A site that combines a hydrophobic hollow with acidic side chains and exposed loop backbone poses a mixed chemical problem: a binder must fit the nonpolar surface while compensating polar groups for the water they lose. The target here, the FKBP-type PPIase domain of trigger factor from Rickettsia peacockii, presented such a site to a 126-residue nanobody. All structures and binding outcomes described were predicted by computation, and none was measured.

Target sequence: GDQVTIDAIGYIKEKAFEDGKLNDFKVIIGSNALIPGFEKQLIGSKTGSEVDVNVTFPENYHAKDLAGKDARFVVQIKAVHTAEPT

Starting nanobody sequence: QVQLVESGGGLVQPGGSLRLSCAASGFSLEDVNVAYAGWFRQAPGQGLEAVAAISRSGGRTYYADSVKGRFTISRDNSKNTLYLQMNSLRAEDTAVYYCAALSGLYPDLLLAVLYWGQGTLVTVSS

Backbone model:
Amino acid sequence: GDQVTIDAIGYIKEKAFEDGKLNDFKVIIGSNALIPGFEKQLIGSKTGSEVDVNVTFPENYHAKDLAGKDARFVVQIKAVHTAEPT
Amino acid sequence: QVQLVESGGGLVQPGGSLRLSCAASGFSLEDVNVAYAGWFRQAPGQGLEAVAAISRSGGRTYYADSVKGRFTISRDNSKNTLYLQMNSLRAEDTAVYYCAALSGLYPDLLLAVLYWGQGTLVTVSS
């Protein structure tokens, strides 16, 4: 799938949290490796845009104080690339 | 050049203790994209298991159920080093232990790995 490079800051109840801060983070659309719903909300985004991504951490998430919590990520789209094997 | 180097493995009797160390070089364990640092293990004939992980600040920790109360993960950011204190060791703890730098937002910690160490063997046997 396509690769999107992002910066992001995640918030739970309007408080930024450590695990939610990302810089030049690469997301592979269709990988399904990230928190459910995260990559889907980046589909169709254009370089230079800002996207709000809303997710709920899985109940079995490894960080217990995040498990089950709703989070809002303010995402800056830095680049959009087709990620293909060569 | 990015490198994670484990040390402290060896042979120990059941009930014993070992302390593993992992020195990072070529990158900082405090890098914003390294959300966690952690330990994985692979016993003979088994897949990789996440053992423990600790966040950049040290404020969040994860332990596998099989090691809770016996293992303690810690980090020294000034030395760019990760530790695993293993107490009350059992034969089933025998494995190659790998240090890893981990990204955020992955529910499956194995998929979060950015960099792997080379591994250090821990053998728990009479």

Numbering ran sequentially along each chain and followed no antibody scheme. Each design was made by editing the best nanobody so far, termed the parent sequence.

The first design combined Tyr36 to Phe, Thr61 to Val, Tyr106 to Arg and Leu109 to Lys. Tyr36 had hydrogen-bonded to target Asp19, Tyr106 had rested on target Phe25, Ala33 and Leu34, and all four had met target His62, Thr61 only faintly. The set was worth a look because it was predicted to impair binding severely. No reliable binding arrangement emerged. Removing a bonding hydroxyl and bringing charge to a nonpolar patch were both plausible causes, but could not be separated.

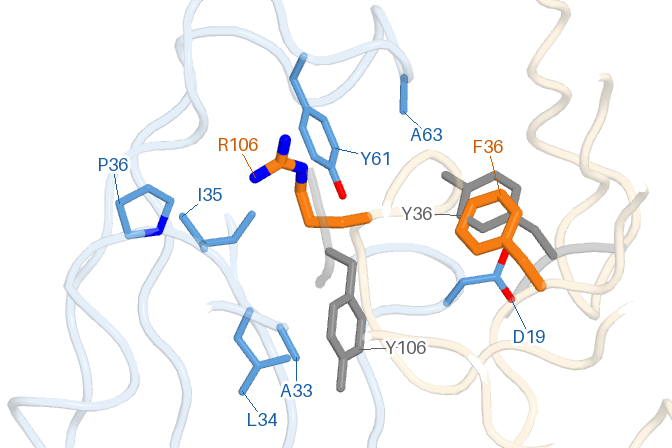
Tyr106 to Arg and Tyr36 to Phe, with old side chains in gray, new ones in orange, and target residues including Asp19, Ala33 and Leu34 in blue. Here and below, any dashes link polar atoms that lie close in one sampled model; a bond that most other predictions lack is treated as absent in the text.

Arg60 to Asp altered a CDR2 residue that had formed salt bridges with target Glu18, Asp19 and Asp65 and leaned on target Leu66. The predicted effect on affinity was strongly detrimental. The nanobody could no longer be placed with confidence, probably because a carboxylate facing this acidic cluster turned attraction into repulsion.

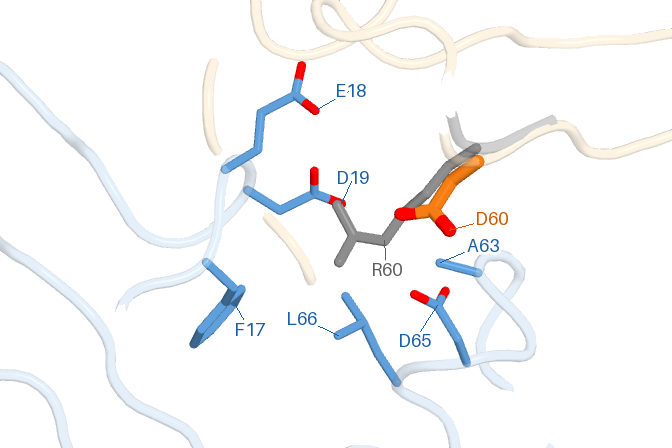
Arg60 to Asp, overlaid on the parent pose beside target Glu18, Asp19 and Asp65.

Gly59 to Ser and Leu102 to Ile changed residues that had made no consistent contact with the target. The predicted outcome was a loss of affinity. Ser59 gained a hydrogen bond to target Glu18 and Ile102 stayed out of contact, but binder Pro107 left target Ile35 and Pro58, and binder Leu111 left target Ala33. Binder Lys68 also approached the like charge of target Lys64. These indirect costs may have outweighed the new bond.

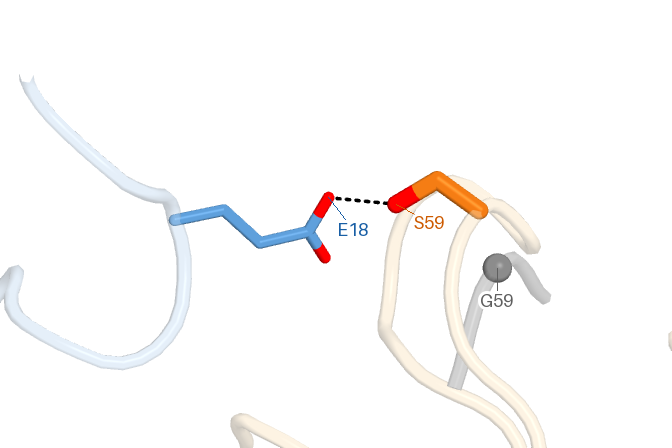
Gly59 to Ser, with target Glu18.

Ser103 to Val replaced a CDR3 residue that had only grazed target Phe25. This edit merited attention because it improved predicted binding. Valine settled against the Phe25 ring, which presumably suited a branched hydrocarbon better than a small hydroxyl group. Val103 became part of the parent sequence.

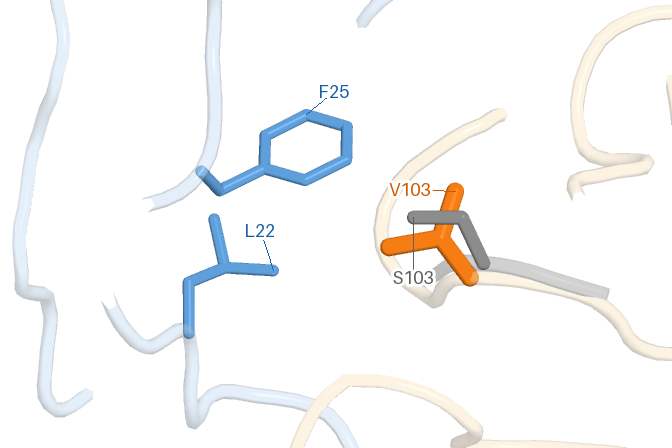
Ser103 to Val, with target Leu22 and Phe25.

Val32 to Trp was paired with Ser57 to Arg. The valine had lain against target Lys21 and Asn23, while the serine had hydrogen-bonded to target Glu18 through backbone and side chain. The expected effect on affinity was detrimental. Trp32 found no new partners. Arg57 formed a salt bridge with target Glu18, but that glutamate lost its bonds to binder Ser55 and Arg60, suggesting that the new arginine displaced an existing polar network.

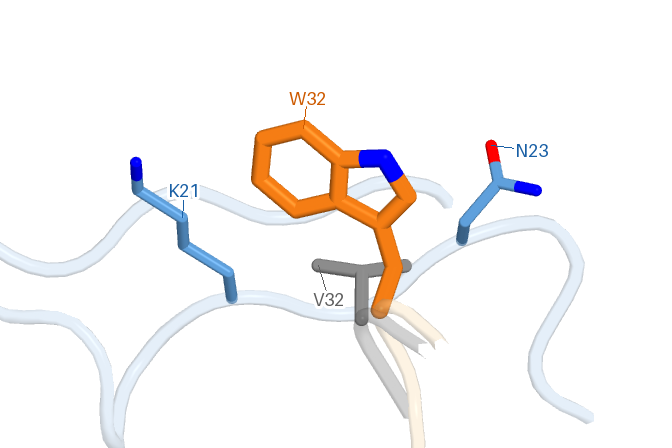
Val32 to Trp, with target Lys21 and Asn23.

Another design joined Val32 to Leu, beside target Lys21 and Asn23, with Leu105 to Asn. Leu105 had occupied the hollow formed by target Leu22, Ile35, Phe38, Phe57 and Phe73, its backbone hydrogen-bonded to target Ile35 and Tyr61. The prediction was a large loss of affinity, and no credible complex was found. Burying a polar amide among hydrocarbons is costly, which made Asn105 the likelier cause, although it was not tested alone.

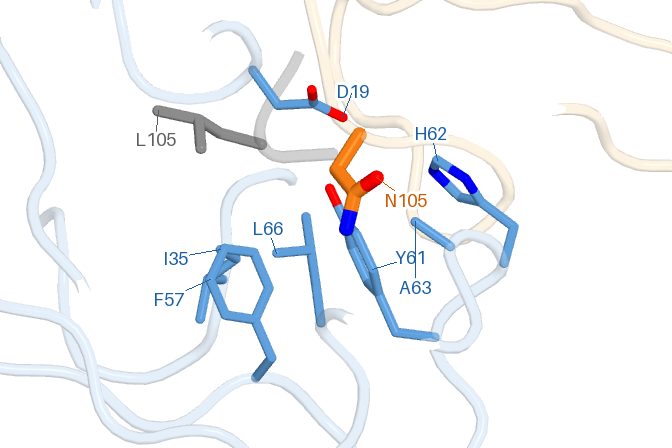
Leu105 to Asn, overlaid on the parent pose near target Ile35, Phe57 and Tyr61.

Ser57 to Arg, Gly104 to Pro, Tyr106 to Trp and Pro107 to Val came together. On the target, Ser57 had bonded to Glu18, Gly104 had brushed Asp19 and Tyr61, Tyr106 had covered Phe25, Ala33 and Leu34, and Pro107 had met Leu34, Ile35, Pro58 and Tyr61. The combination was of interest because it greatly weakened modelled binding. Its binding geometry was unresolved. Moving a backbone-restricting proline and enlarging an aromatic ring may have distorted CDR3 around binder Leu105.

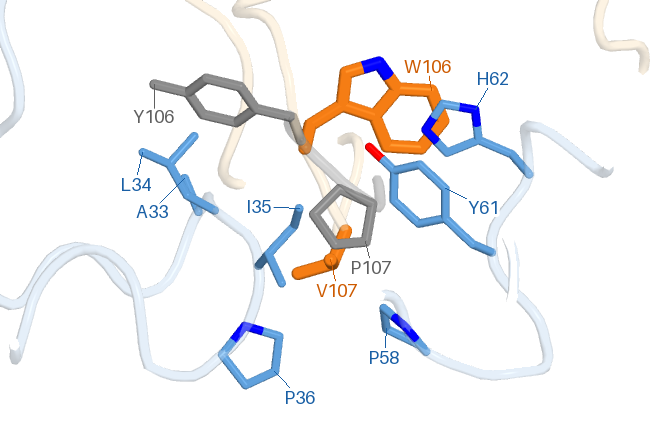
Pro107 to Val and Tyr106 to Trp, with target residues including Leu34, Ile35 and Tyr61.

Val32 to Tyr and Arg60 to Glu changed, respectively, the neighbour of target Lys21 and Asn23 and the partner of target Glu18, Asp19 and Asp65. The computed effect on affinity was highly detrimental, with no dependable placement of the nanobody. Tyr32 may have contributed, but the result agreed with the earlier aspartate edit in suggesting that the acidic cluster repelled negative charge at binder position 60.

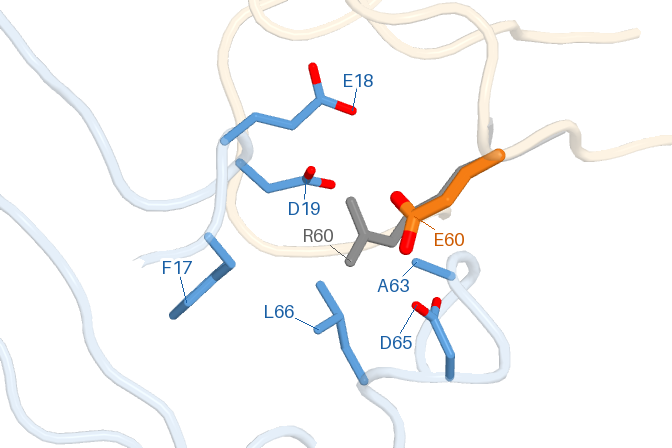
Arg60 to Glu, overlaid on the parent pose beside target Glu18, Asp19 and Asp65.

Asn33 to Tyr accompanied Tyr106 to Ile. Asn33 had hydrogen-bonded to the backbone of target Asn23, and Tyr106 had spanned target Phe25, Ala33 and Leu34 while its backbone bonded to target His62. The predicted outcome was a steep loss of affinity. Tyr33 still touched target Asn23 without the hydrogen bond, and Ile106 reached only target Ala33. A new backbone hydrogen bond from binder Arg56 to target Glu18 apparently could not offset the missing amide and broad aromatic surface.

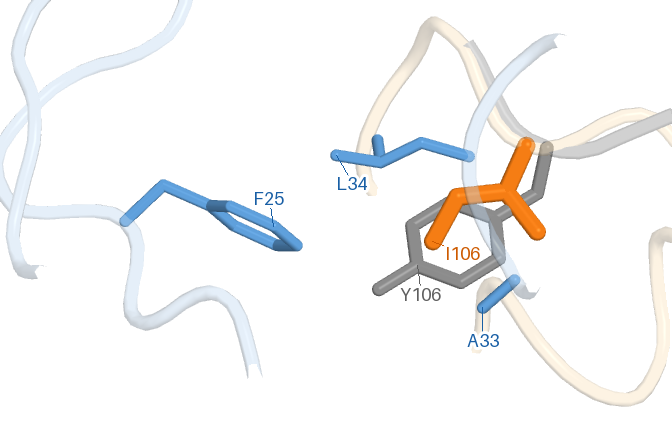
Tyr106 to Ile, with target Phe25, Ala33 and Leu34.

The next design carried Ala35 to Gly, Leu102 to Ile, Pro107 to Asp and Leu111 to Asp. Ala35 had skimmed target Asp19, Leu102 had lacked a regular partner, Pro107 had lain on target Leu34, Ile35, Pro58 and Tyr61, and Leu111 on target Ala33. These edits deserved a look because they sharply impaired predicted binding. Asp107 touched only target Pro36, Asp111 and Gly35 made marginal contacts, and Ile102 made no lasting one. Despite some new contacts elsewhere, binder Tyr36 lost target Asp19 and binder Ser55 lost its bond to target Glu18. A carboxylate probably suited the nonpolar surroundings of Pro107 poorly, and glycine may have loosened CDR1.

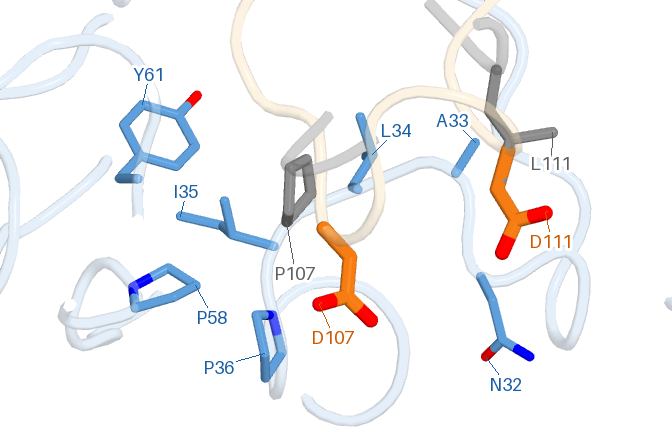
Pro107 to Asp and Leu111 to Asp, with target residues including Asn32, Ala33 and Pro36.

Tyr36 to His exchanged a CDR1 ring that had hydrogen-bonded to target Asp19 and pressed against both it and target His62. The expected effect on affinity was unfavorable. Histidine kept the hydrogen bond but not the packing, while binder Arg60 ceased to pack against target Asp19 and Leu66, and binder Tyr62 against target His62. The larger tyrosine ring thus seemed to support its neighbours as well as supplying a polar group.

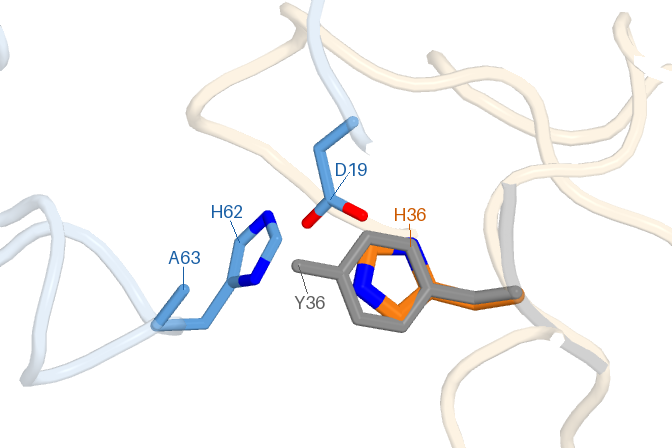
Tyr36 to His, with target Asp19, His62 and Ala63.

Ala35 to Gly, Gly59 to Ser, Pro107 to Ile and Leu111 to Asp were then combined. Ala35 and Gly59 had contributed little direct contact, whereas Pro107 had covered the patch around target Leu34 and Tyr61, and Leu111 had met target Ala33. The prediction was a large drop in affinity. Ile107 lay along target Ala33 to Pro36 with a backbone hydrogen bond to Ala33, Ser59 bonded to target Glu18, and Gly35 and Asp111 scarcely touched the target. However, binder Arg60 lost its salt bridge to target Glu18, and binder Tyr62 and Leu105 lost packing against target His62 and Ile35, respectively. The local gains may have come at the expense of the wider fit.

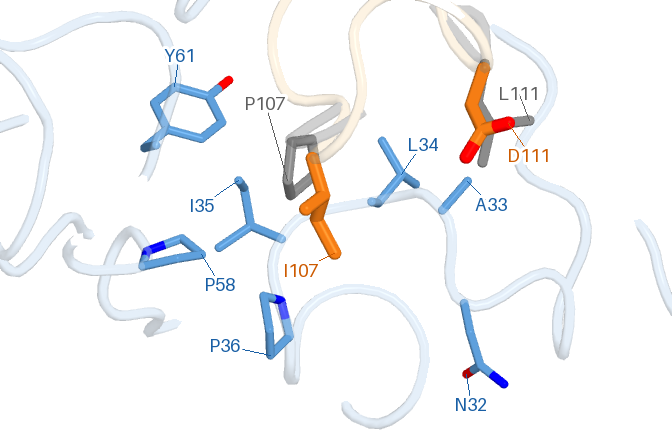
Pro107 to Ile and Leu111 to Asp, with target residues including Ala33, Leu34, Ile35 and Pro36.

Arg60 to His, Leu105 to Pro, Pro107 to Met and Leu109 to Thr altered the residues facing the target's acidic cluster, hollow, Leu34 patch and His62, in that order. The design was notable because it was predicted to impair binding greatly. No trustworthy pose resulted. Among several possible causes, proline lacks both the reach and the backbone NH of leucine, and histidine is shorter than arginine and mostly uncharged.

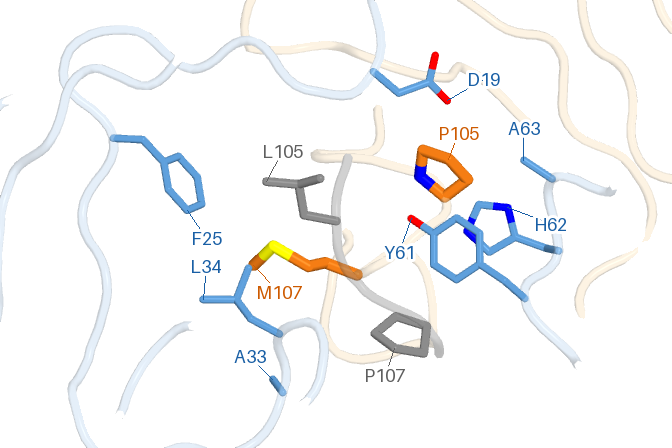
Leu105 to Pro and Pro107 to Met, overlaid on the parent pose near target Phe25, Leu34 and Tyr61.

Arg56 to Lys and Leu111 to Asp replaced a residue in glancing contact with target Glu18 and one resting on target Ala33. The predicted effect on affinity was beneficial. Both new side chains kept the contacts of their predecessors, and binder Val32 additionally reached target Leu22. These contacts did not clearly explain the gain, and neither edit could be credited alone. Both joined Val103 in the parent sequence.

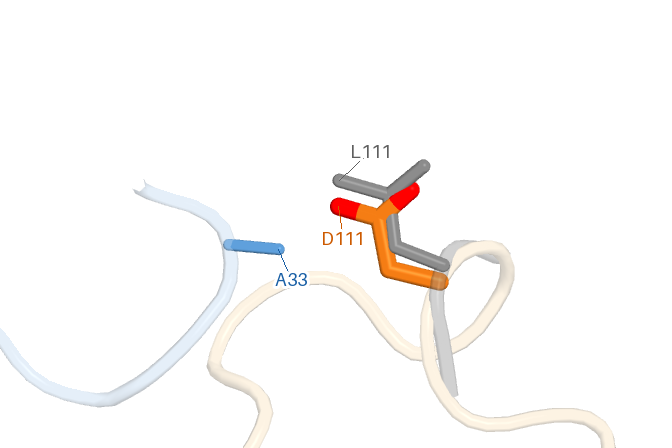
Leu111 to Asp, with target Ala33.

Asn33 to Val, Ser55 to Glu, Thr61 to Lys and Leu105 to Arg followed. Asn33 and Ser55 had hydrogen-bonded to target Asn23 and Glu18, respectively, Thr61 had just reached target His62, and Leu105 had filled the hollow. The computed outcome was a major loss of affinity, leaving the complex poorly defined. A charge in the hydrophobic hollow and an acid next to target Glu18 were both likely liabilities, though neither was isolated.

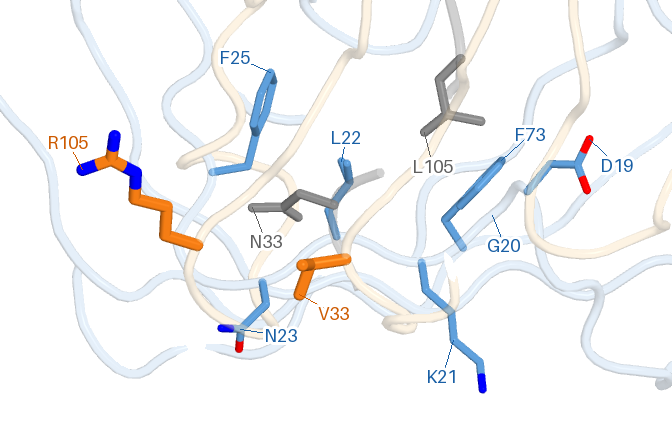
Leu105 to Arg and Asn33 to Val, overlaid on the parent pose near target Leu22, Asn23 and Phe73.

Asn33 to Ile, Ser57 to Lys, Arg60 to Tyr and Gly104 to Arg changed the polar partners of target Asn23, Glu18, Asp19 and Asp65, along with a glycine lying lightly against target Asp19 and Tyr61. The set warranted attention because it severely reduced predicted binding. No convincing docking arrangement remained, perhaps because side-chain hydrogen bonds and salt bridges were removed while arginine crowded a space previously left to glycine.

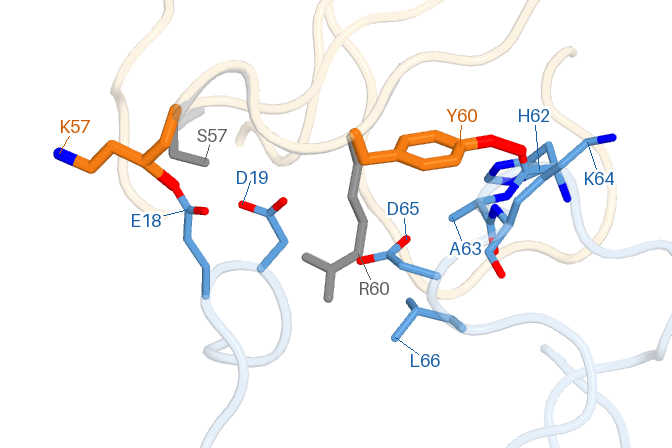
Arg60 to Tyr and Ser57 to Lys, with target residues including Glu18, Asp19 and Asp65.

Glu30 to Leu, Lys56 to His, Gly59 to Ser and Pro107 to Ile were made together. Glu30 had held no stable contact, Lys56 and Gly59 had grazed target Glu18, and Pro107 had rested on target Leu34, Ile35, Pro58 and Tyr61. The expected effect on affinity was beneficial, and all four edits were kept. Ile107 lined target Ala33, Leu34, Ile35 and Pro36 and bonded to the Ala33 backbone, plausibly through the NH that proline lacks. Ser59 hydrogen-bonded to target Glu18, while Leu30 and His56 remained peripheral. Binder Ala35 now packed against target Asp19, although binder Arg60 lost its bridge to target Glu18 and binder Asp111 left target Ala33.

No single edit could take the credit. Ser59, Ile107 and Asp111 had earlier appeared together in a much poorer design containing Gly35, and Ser59 in a poorer one containing Ile102. The contrast cast suspicion on Gly35 and Ile102, but the sequences also differed elsewhere.

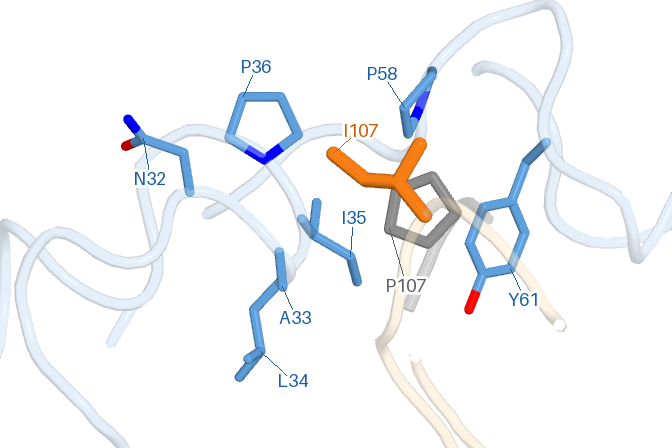
Pro107 to Ile, with target residues including Ala33, Leu34, Ile35 and Pro36.

This design was the best overall, with a confidently modelled interface and far better predicted binding than the starting nanobody. It carried Glu30 to Leu, Arg56 to His, Gly59 to Ser, Ser103 to Val, Pro107 to Ile and Leu111 to Asp.

Final nanobody sequence: QVQLVESGGGLVQPGGSLRLSCAASGFSLLDVNVAYAGWFRQAPGQGLEAVAAISHSGSRTYYADSVKGRFTISRDNSKNTLYLQMNSLRAEDTAVYYCAALVGLYIDLLDAVLYWGQGTLVTVSS

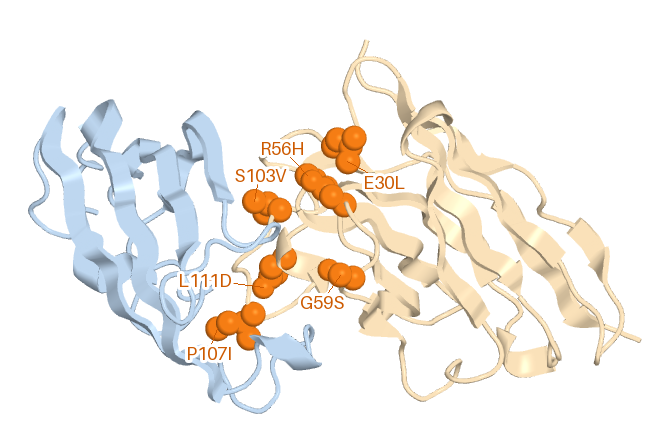
The final complex, with the target in pale blue, the nanobody in pale orange and side chains that differ from the start as orange spheres.

Taken together, the predictions favored a hydrophobic CDR3 tip secured by backbone hydrogen bonds. Binder Leu105 filled the target's hollow, Tyr106 covered target Phe25, Ala33 and Leu34, and a nonpolar residue at 107, isoleucine in the best design, followed the adjoining target loop. Valine at binder position 103, against target Phe25, was the only improvement traced to a single edit. At the target's acidic cluster, the predictions favored arginine at binder position 60, tyrosine at 36 and small hydrogen-bonding serines at 55, 57 and 59, while binder Asn33 held the backbone of target Asn23.

The clearest things to avoid were an acid at binder position 60 and the smaller histidine ring at 36. Combined edits also argued, less directly, against polar residues or proline at 105, replacing Tyr106 or Asn33, an acid at 107, long cations at 57, substituting Gly104, and glycine at 35. A new hydrogen bond or salt bridge did not by itself ensure better predicted binding, which appeared to depend on how well the surrounding interface was preserved.